# A nanobody against ribosomal protein mL53

The target was the large ribosomal subunit protein mL53 from Aspidochirotida, or possibly one domain of it.

Target sequence: MAKRAFEQVSLQFVKQIRLQFCPWEKSAKETRSFFSIIATNKVRETNPNCKFKTEVKHDGSTPQVLIEFDDGKKLLFKSEHLMCKEMVQKFTAIQQQKVAGAVNGGP

Starting nanobody: EVQLVESGGGLVEAGGSLRLSCVASGLTLRSTENAWFRQVPGQEREFVSHISAGPGKTYYADSVKGRFTISRDNAKNAMYLQMNELKPDDTAVYYCAAVRIGYDSSGPLKLNYFWGQGTQVTVSS

Residues are numbered sequentially along each chain, not by an antibody scheme. All structures and binding changes here are a model's predictions, not experimental observations.

In the starting design, the binder's A35, F37, A97, V99 and Y113 gathered around target W24, while its F47, H50 and Y59 met target H58. CDR3 stretched across the target's F21 and P23 to the helical residues R32, S36 and N41. Each variant was compared with the current lead, initially this design.

## Y113D

In CDR3, Y113 lay against target P23 and W24 and hydrogen-bonded to the P23 backbone. Aspartate was predicted to be harmful. The variant had no reliable pose, but a short, charged side chain would plausibly leave those target rings uncovered.

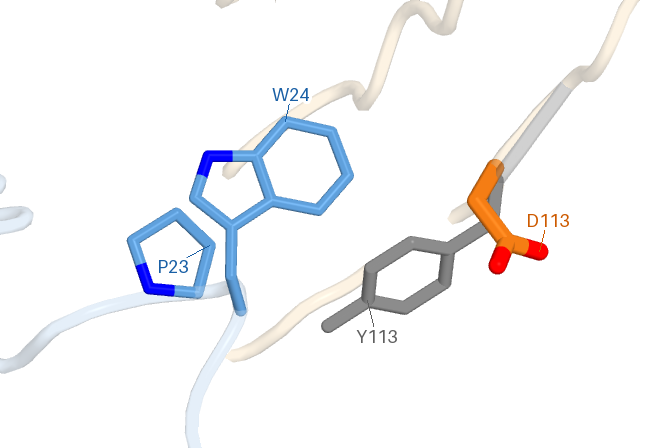
Y113D overlaid on the earlier pose near target P23 and W24, with the old side chain gray, the new one orange and target residues blue. Only one of the repeated predictions is pictured each time, with dashes for its possible hydrogen bonds; the text counts only contacts that most of the models share.

## P108L

The CDR3 proline only grazed target S36 and A39. Leucine was predicted to be harmless but no improvement, and proline stayed. It packed against target S36 and T40, a gain perhaps offset by a lost hydrogen bond between the binder's S106 backbone and target N41.

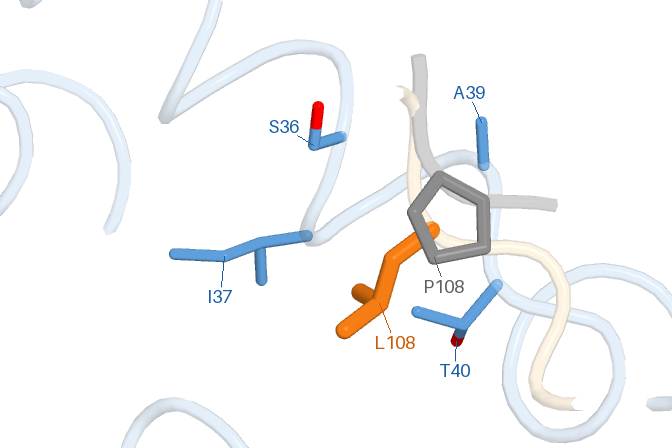
P108L beside target S36, I37, A39 and T40.

## I101H

I101, in CDR3, rested on the target strand residue F21. With histidine, the nanobody was expected to be a weaker binder. No dependable pose emerged, though a polar ring may suit this nonpolar surface less well than isoleucine.

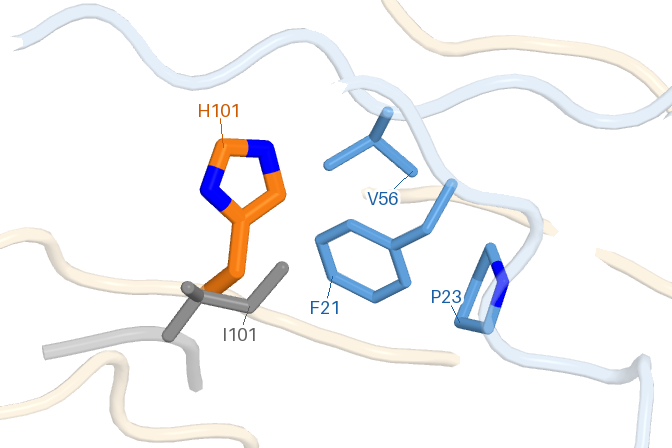
I101H near target F21, P23 and V56.

## L109D

CDR3's L109 leaned on target R32, and its backbone hydrogen-bonded to S36. The swap was computed to be favorable, and the variant became the current lead. Aspartate itself only brushed S36. Elsewhere, binder E33 reached target W24 and binder Y113 hydrogen-bonded to R32, while the backbones of S105 and S106 lost bonds to target N41. The benefit may have come from this resettling, since the new side chain explains little.

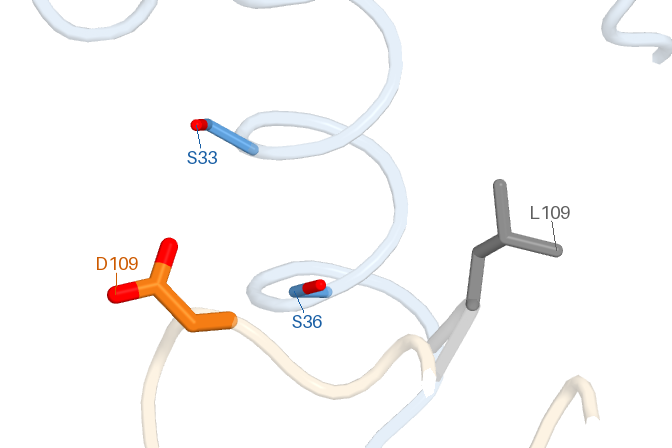
L109D near target S33 and S36, with the old binder overlaid on the new pose.

## P108N

In the current lead, P108 had no consistent contact with the target. Asparagine was predicted to be very harmful and gave no trustworthy pose. The contacts offer no explanation, although this version of CDR3 may have depended on proline's rigidity.

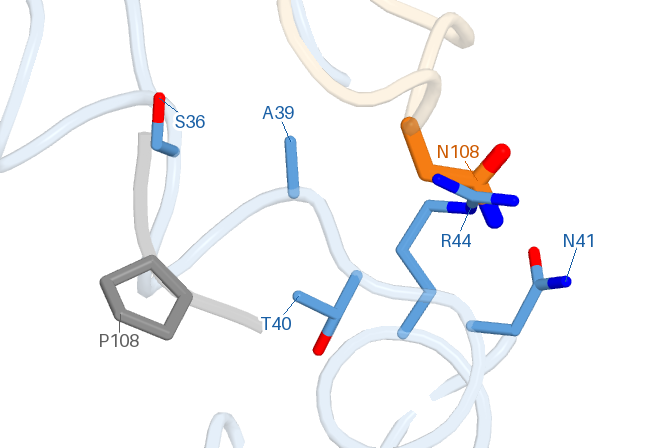
P108N overlaid on the earlier pose near target S36, A39, T40, N41 and R44.

## V99A/Y103F/D109F

Within CDR3, V99 packed against target P23 and W24, Y103 by now only skimmed R44 and F52, and D109 brushed S36. This variant was expected to be a stronger binder and took over as the current lead.

A99 retained the W24 contact. F103 settled against target F35, A39, R44 and F52, and F109 against L19, F35, S36 and T54. The binder's G107 backbone also bonded to target R44, and P108 met T40. The phenylalanines appeared to cover a largely hydrophobic patch between helix and strands, but no single swap can be credited.

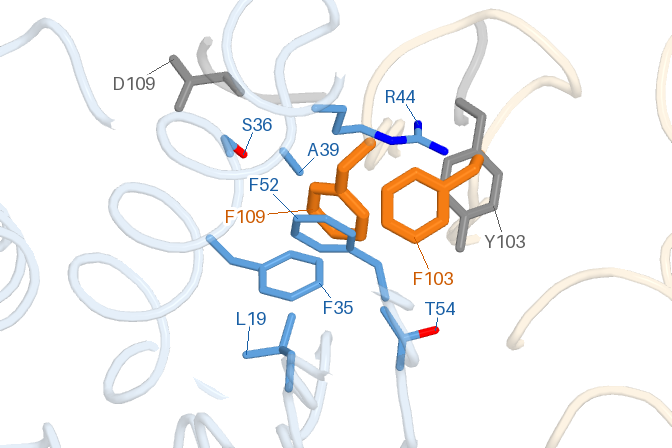
Y103F and D109F among target L19, F35, S36, A39, R44, F52 and T54, with the old binder overlaid on the new pose.

## S106Y

This CDR3 serine hydrogen-bonded to target N41 through its backbone. Tyrosine was computed to be neutral and was not kept. Its ring hardly reached N41 or R44, so the added bulk apparently found little to cover. Binder A99 gained contact with target P23, while P108 left T40.

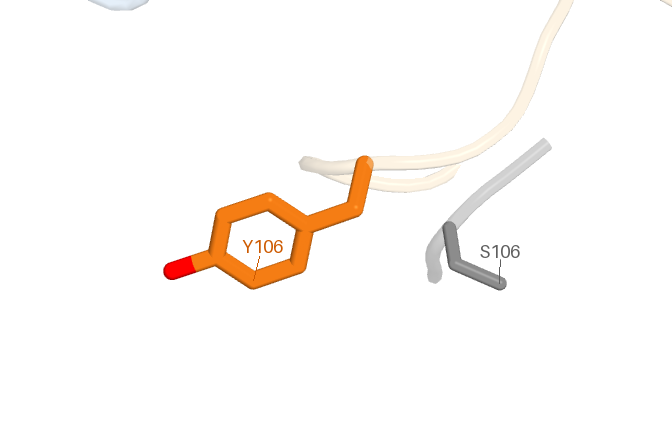
S106Y, with no target residue close enough to be drawn.

## A35R

A35, in CDR1, sat against target W24. Arginine was computed to be strongly unfavorable. It still touched W24, as binder W115 now did, but binder H50 lost its hydrogen bond to that tryptophan, E33 left target P23 and F109 left S36. A long, charged residue probably crowded a space suited to a methyl group.

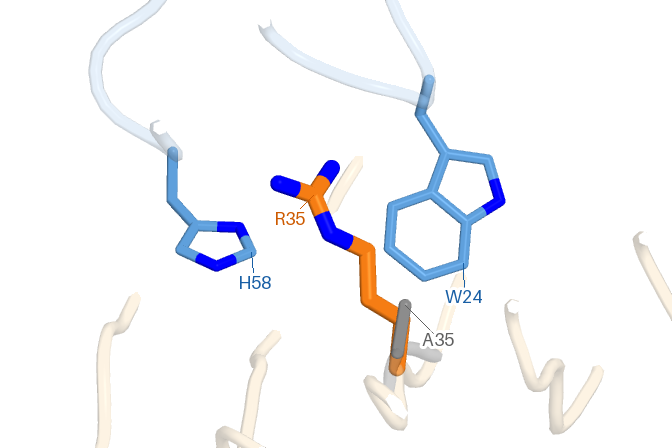
A35R beside target W24 and H58.

## E33F

The CDR1 glutamate lay across target P23, W24 and V56. Phenylalanine made for what was expected to be a much weaker binder. The ring contacted P23, V56 and H58 but not W24. Binder F47 lost target H58, and the distant P108 and F109 lost T40 and T54, suggesting that the rigid ring shifted the whole nanobody.

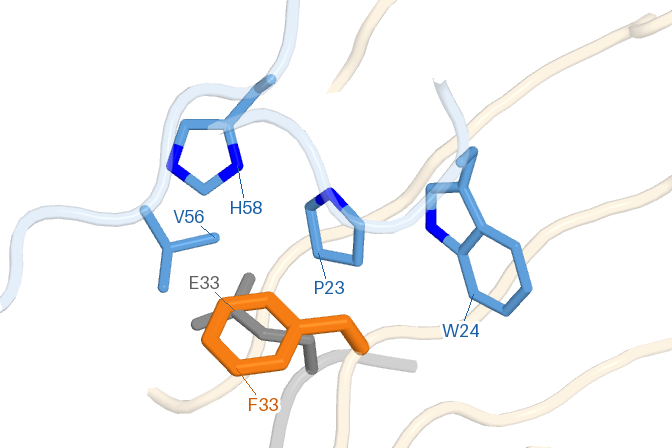
E33F among target P23, W24, V56 and H58.

## G107N

The backbone of G107, in CDR3, hydrogen-bonded to target R44. The swap was predicted to be harmful. Asparagine made only glancing contact with N41 and R44, the bond disappeared, and binder E33 slipped off target W24. Glycine may allow a backbone shape that other residues adopt less easily.

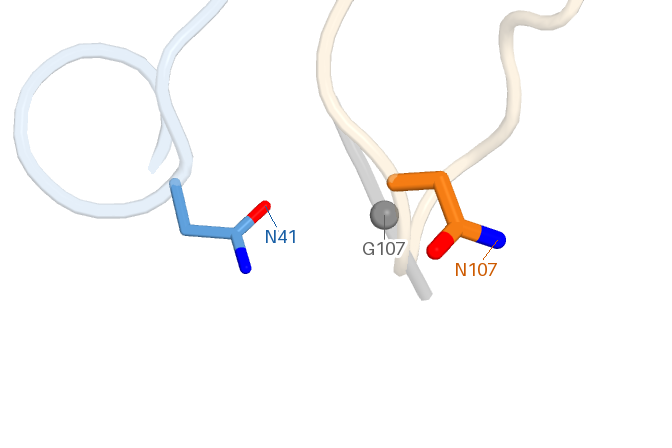
G107N near target N41.

## Y59L/F103L/Y113R

CDR2's Y59 packed on target H58. In CDR3, F103 touched target F35, A39, R44 and F52, and Y113 held P23 and W24. Together, the swaps were computed to be highly unfavorable.

L59 scarcely reached H58, and L103 kept only F35 and F52. R113 preserved tyrosine's contacts and bonded to the target's E25 backbone, but brought positive charge close to R32. The bond from G107 to target R44 also broke. Reduced packing and charge repulsion could both have contributed.

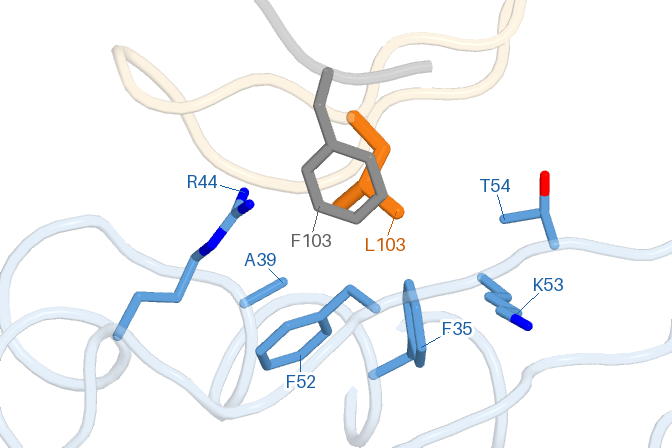
F103L among target F35, A39, R44, F52, K53 and T54.

## P108N

With F103 and F109 in the loop, P108 rested on target T40. This time asparagine was predicted to be helpful, and the variant became the current lead. N108 hydrogen-bonded to the target's N41 backbone. Binder S106 packed on N41 and A99 regained P23, although H50 lost its bond to target W24. The same swap had been very harmful in the earlier prediction, so the remodelled loop probably now held the amide within reach of a partner.

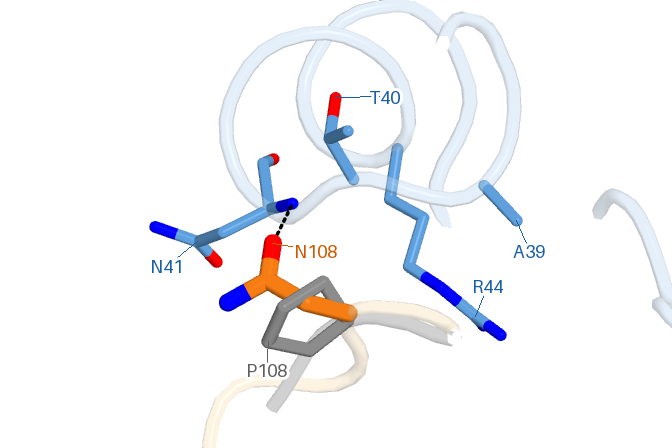
P108N beside target A39, T40, N41 and R44.

## N108I

N108 supplied the hydrogen bond to the target's N41 backbone. The isoleucine variant was expected to be a far weaker binder. Its side chain, unable to form that bond, merely grazed S36. Binder A99 and I101 also lost target P23, and F103 lost F52. Since leucine had been tolerated in the starting loop, the cost may reflect the missing bond and isoleucine's branching near the backbone more than hydrophobicity itself.

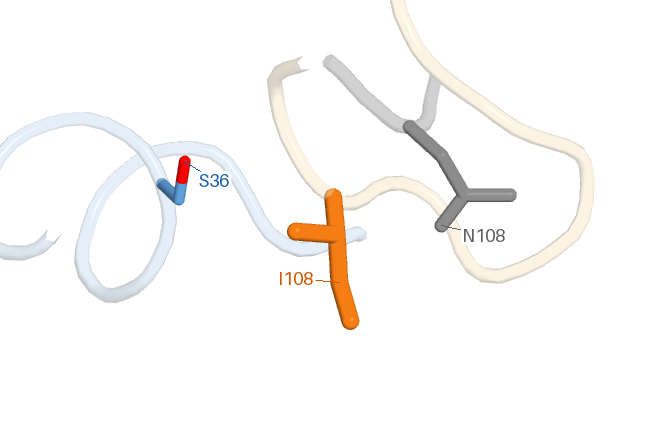
N108I near target S36, with the old binder overlaid on the new pose.

## A97R/N108Q/Y113K

In CDR3, A97 touched target W24, N108 bonded to the N41 backbone, and Y113 covered P23 and W24. The combination was predicted to be harmful. R97 still met W24, and K113 kept the P23 backbone bond but stopped packing on that proline. The longer Q108 lost the N41 bond and barely reached T40, while binder F109 lost a backbone bond to target A39. Any of the swaps could have been responsible.

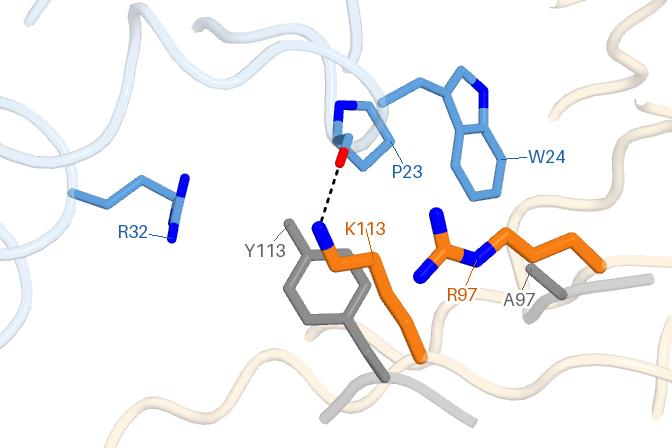
Y113K and A97R near target P23, W24 and R32.

## H50L/Y59F/F103Y

In CDR2, H50 packed on target W24 and H58 and hydrogen-bonded to H58, which Y59 also touched. CDR3's F103 lay against target F35, F52 and T54. These swaps were computed to be unfavorable. L50 and F59 both packed on H58, but leucine offered neither the hydrogen bond nor the W24 contact. Y103 met R44 and F52, leaving F35 and T54. Looser contact in either region could account for the decline.

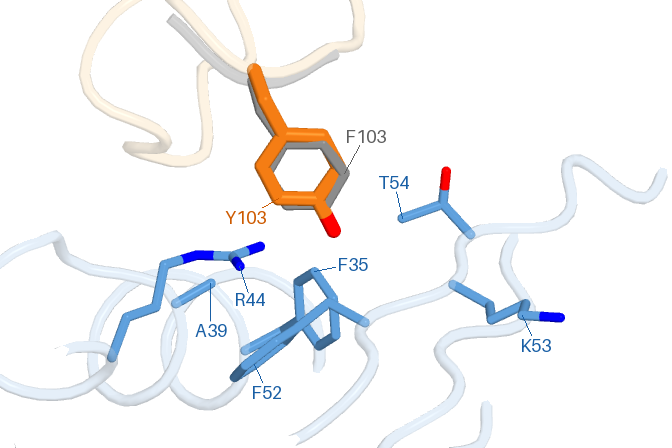
F103Y among target F35, A39, R44, F52, K53 and T54.

## F109Y

F109 nestled among target L19, F35, S36 and T54, with its backbone bonded to that of A39. Adding a hydroxyl gave what was expected to be a weaker binder. Tyrosine kept F35, T54 and the backbone bond and packed on A39, but lost L19 and S36. Aspartate had been accepted here while barely touching the target, so polarity probably became costly only when the side chain reached into the hydrophobic patch.

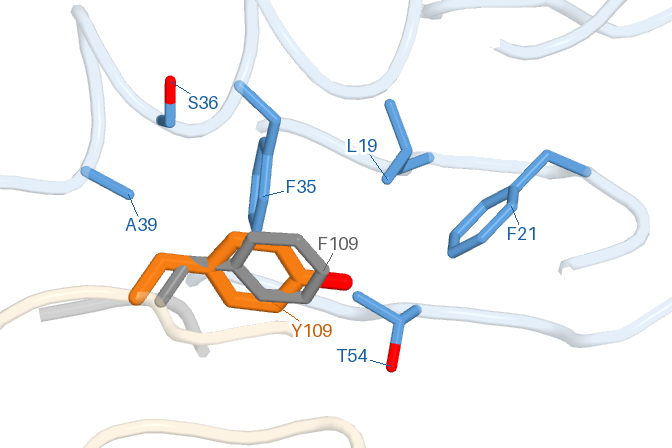
F109Y among target L19, F21, F35, S36, A39 and T54.

## Y113E

Y113 still lay on target P23 and W24 and bonded to the P23 backbone. Glutamate was predicted to be harmful. It formed a salt bridge with target R32 but gave up tyrosine's contacts, and binder F103 drew away from target F35 and T54. As the aspartate variant also suggested, negative charge seemed a poor substitute for the ring.

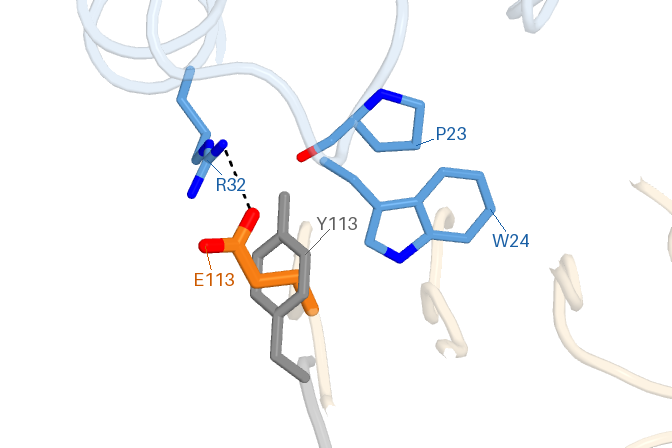
Y113E near target P23, W24 and R32.

## The final design

The best design overall carried V99A/Y103F/P108N/L109F, with position 109 having passed through aspartate. It was expected to be a much stronger binder than the start, and its interface was modelled with confidence.

Final nanobody: EVQLVESGGGLVEAGGSLRLSCVASGLTLRSTENAWFRQVPGQEREFVSHISAGPGKTYYADSVKGRFTISRDNAKNAMYLQMNELKPDDTAVYYCAAARIGFDSSGNFKLNYFWGQGTQVTVSS

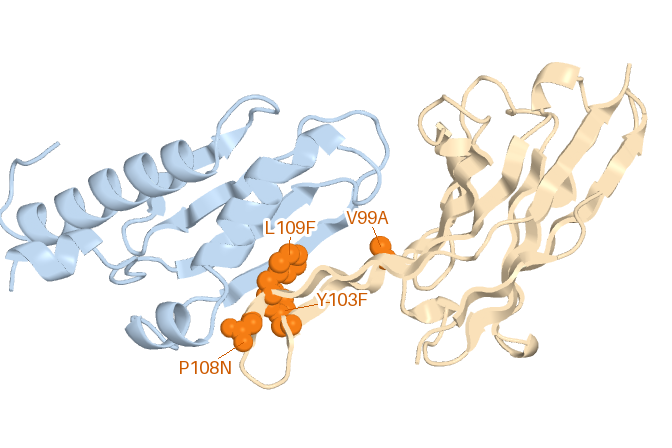
The final complex, with the target pale blue, the binder pale orange and side chains that differ from the start as orange spheres.

## What the target wants from a binder

Around target F21, P23 and W24, the predictions favor alanine at binder position 35, isoleucine at 101 and a tyrosine at 113 that both packs and hydrogen-bonds. Alanines at 97 and 99, E33, and H50 and Y59 against target H58 complete this side, though only E33 was tested alone.

On the hydrophobic patch of target L19, F35 and F52, they favor phenylalanine at binder position 109 and, on evidence from combined swaps only, at 103. Beside target N41 and R44, they favor glycine at 107 and asparagine at 108, the latter only in the loop that carried both phenylalanines.

The predictions argue against bulky replacements at 33 and 35, histidine at 101, a hydroxyl on the ring at 109, isoleucine at 108, and trading the ring at 113 for a charge, even one that gains a salt bridge.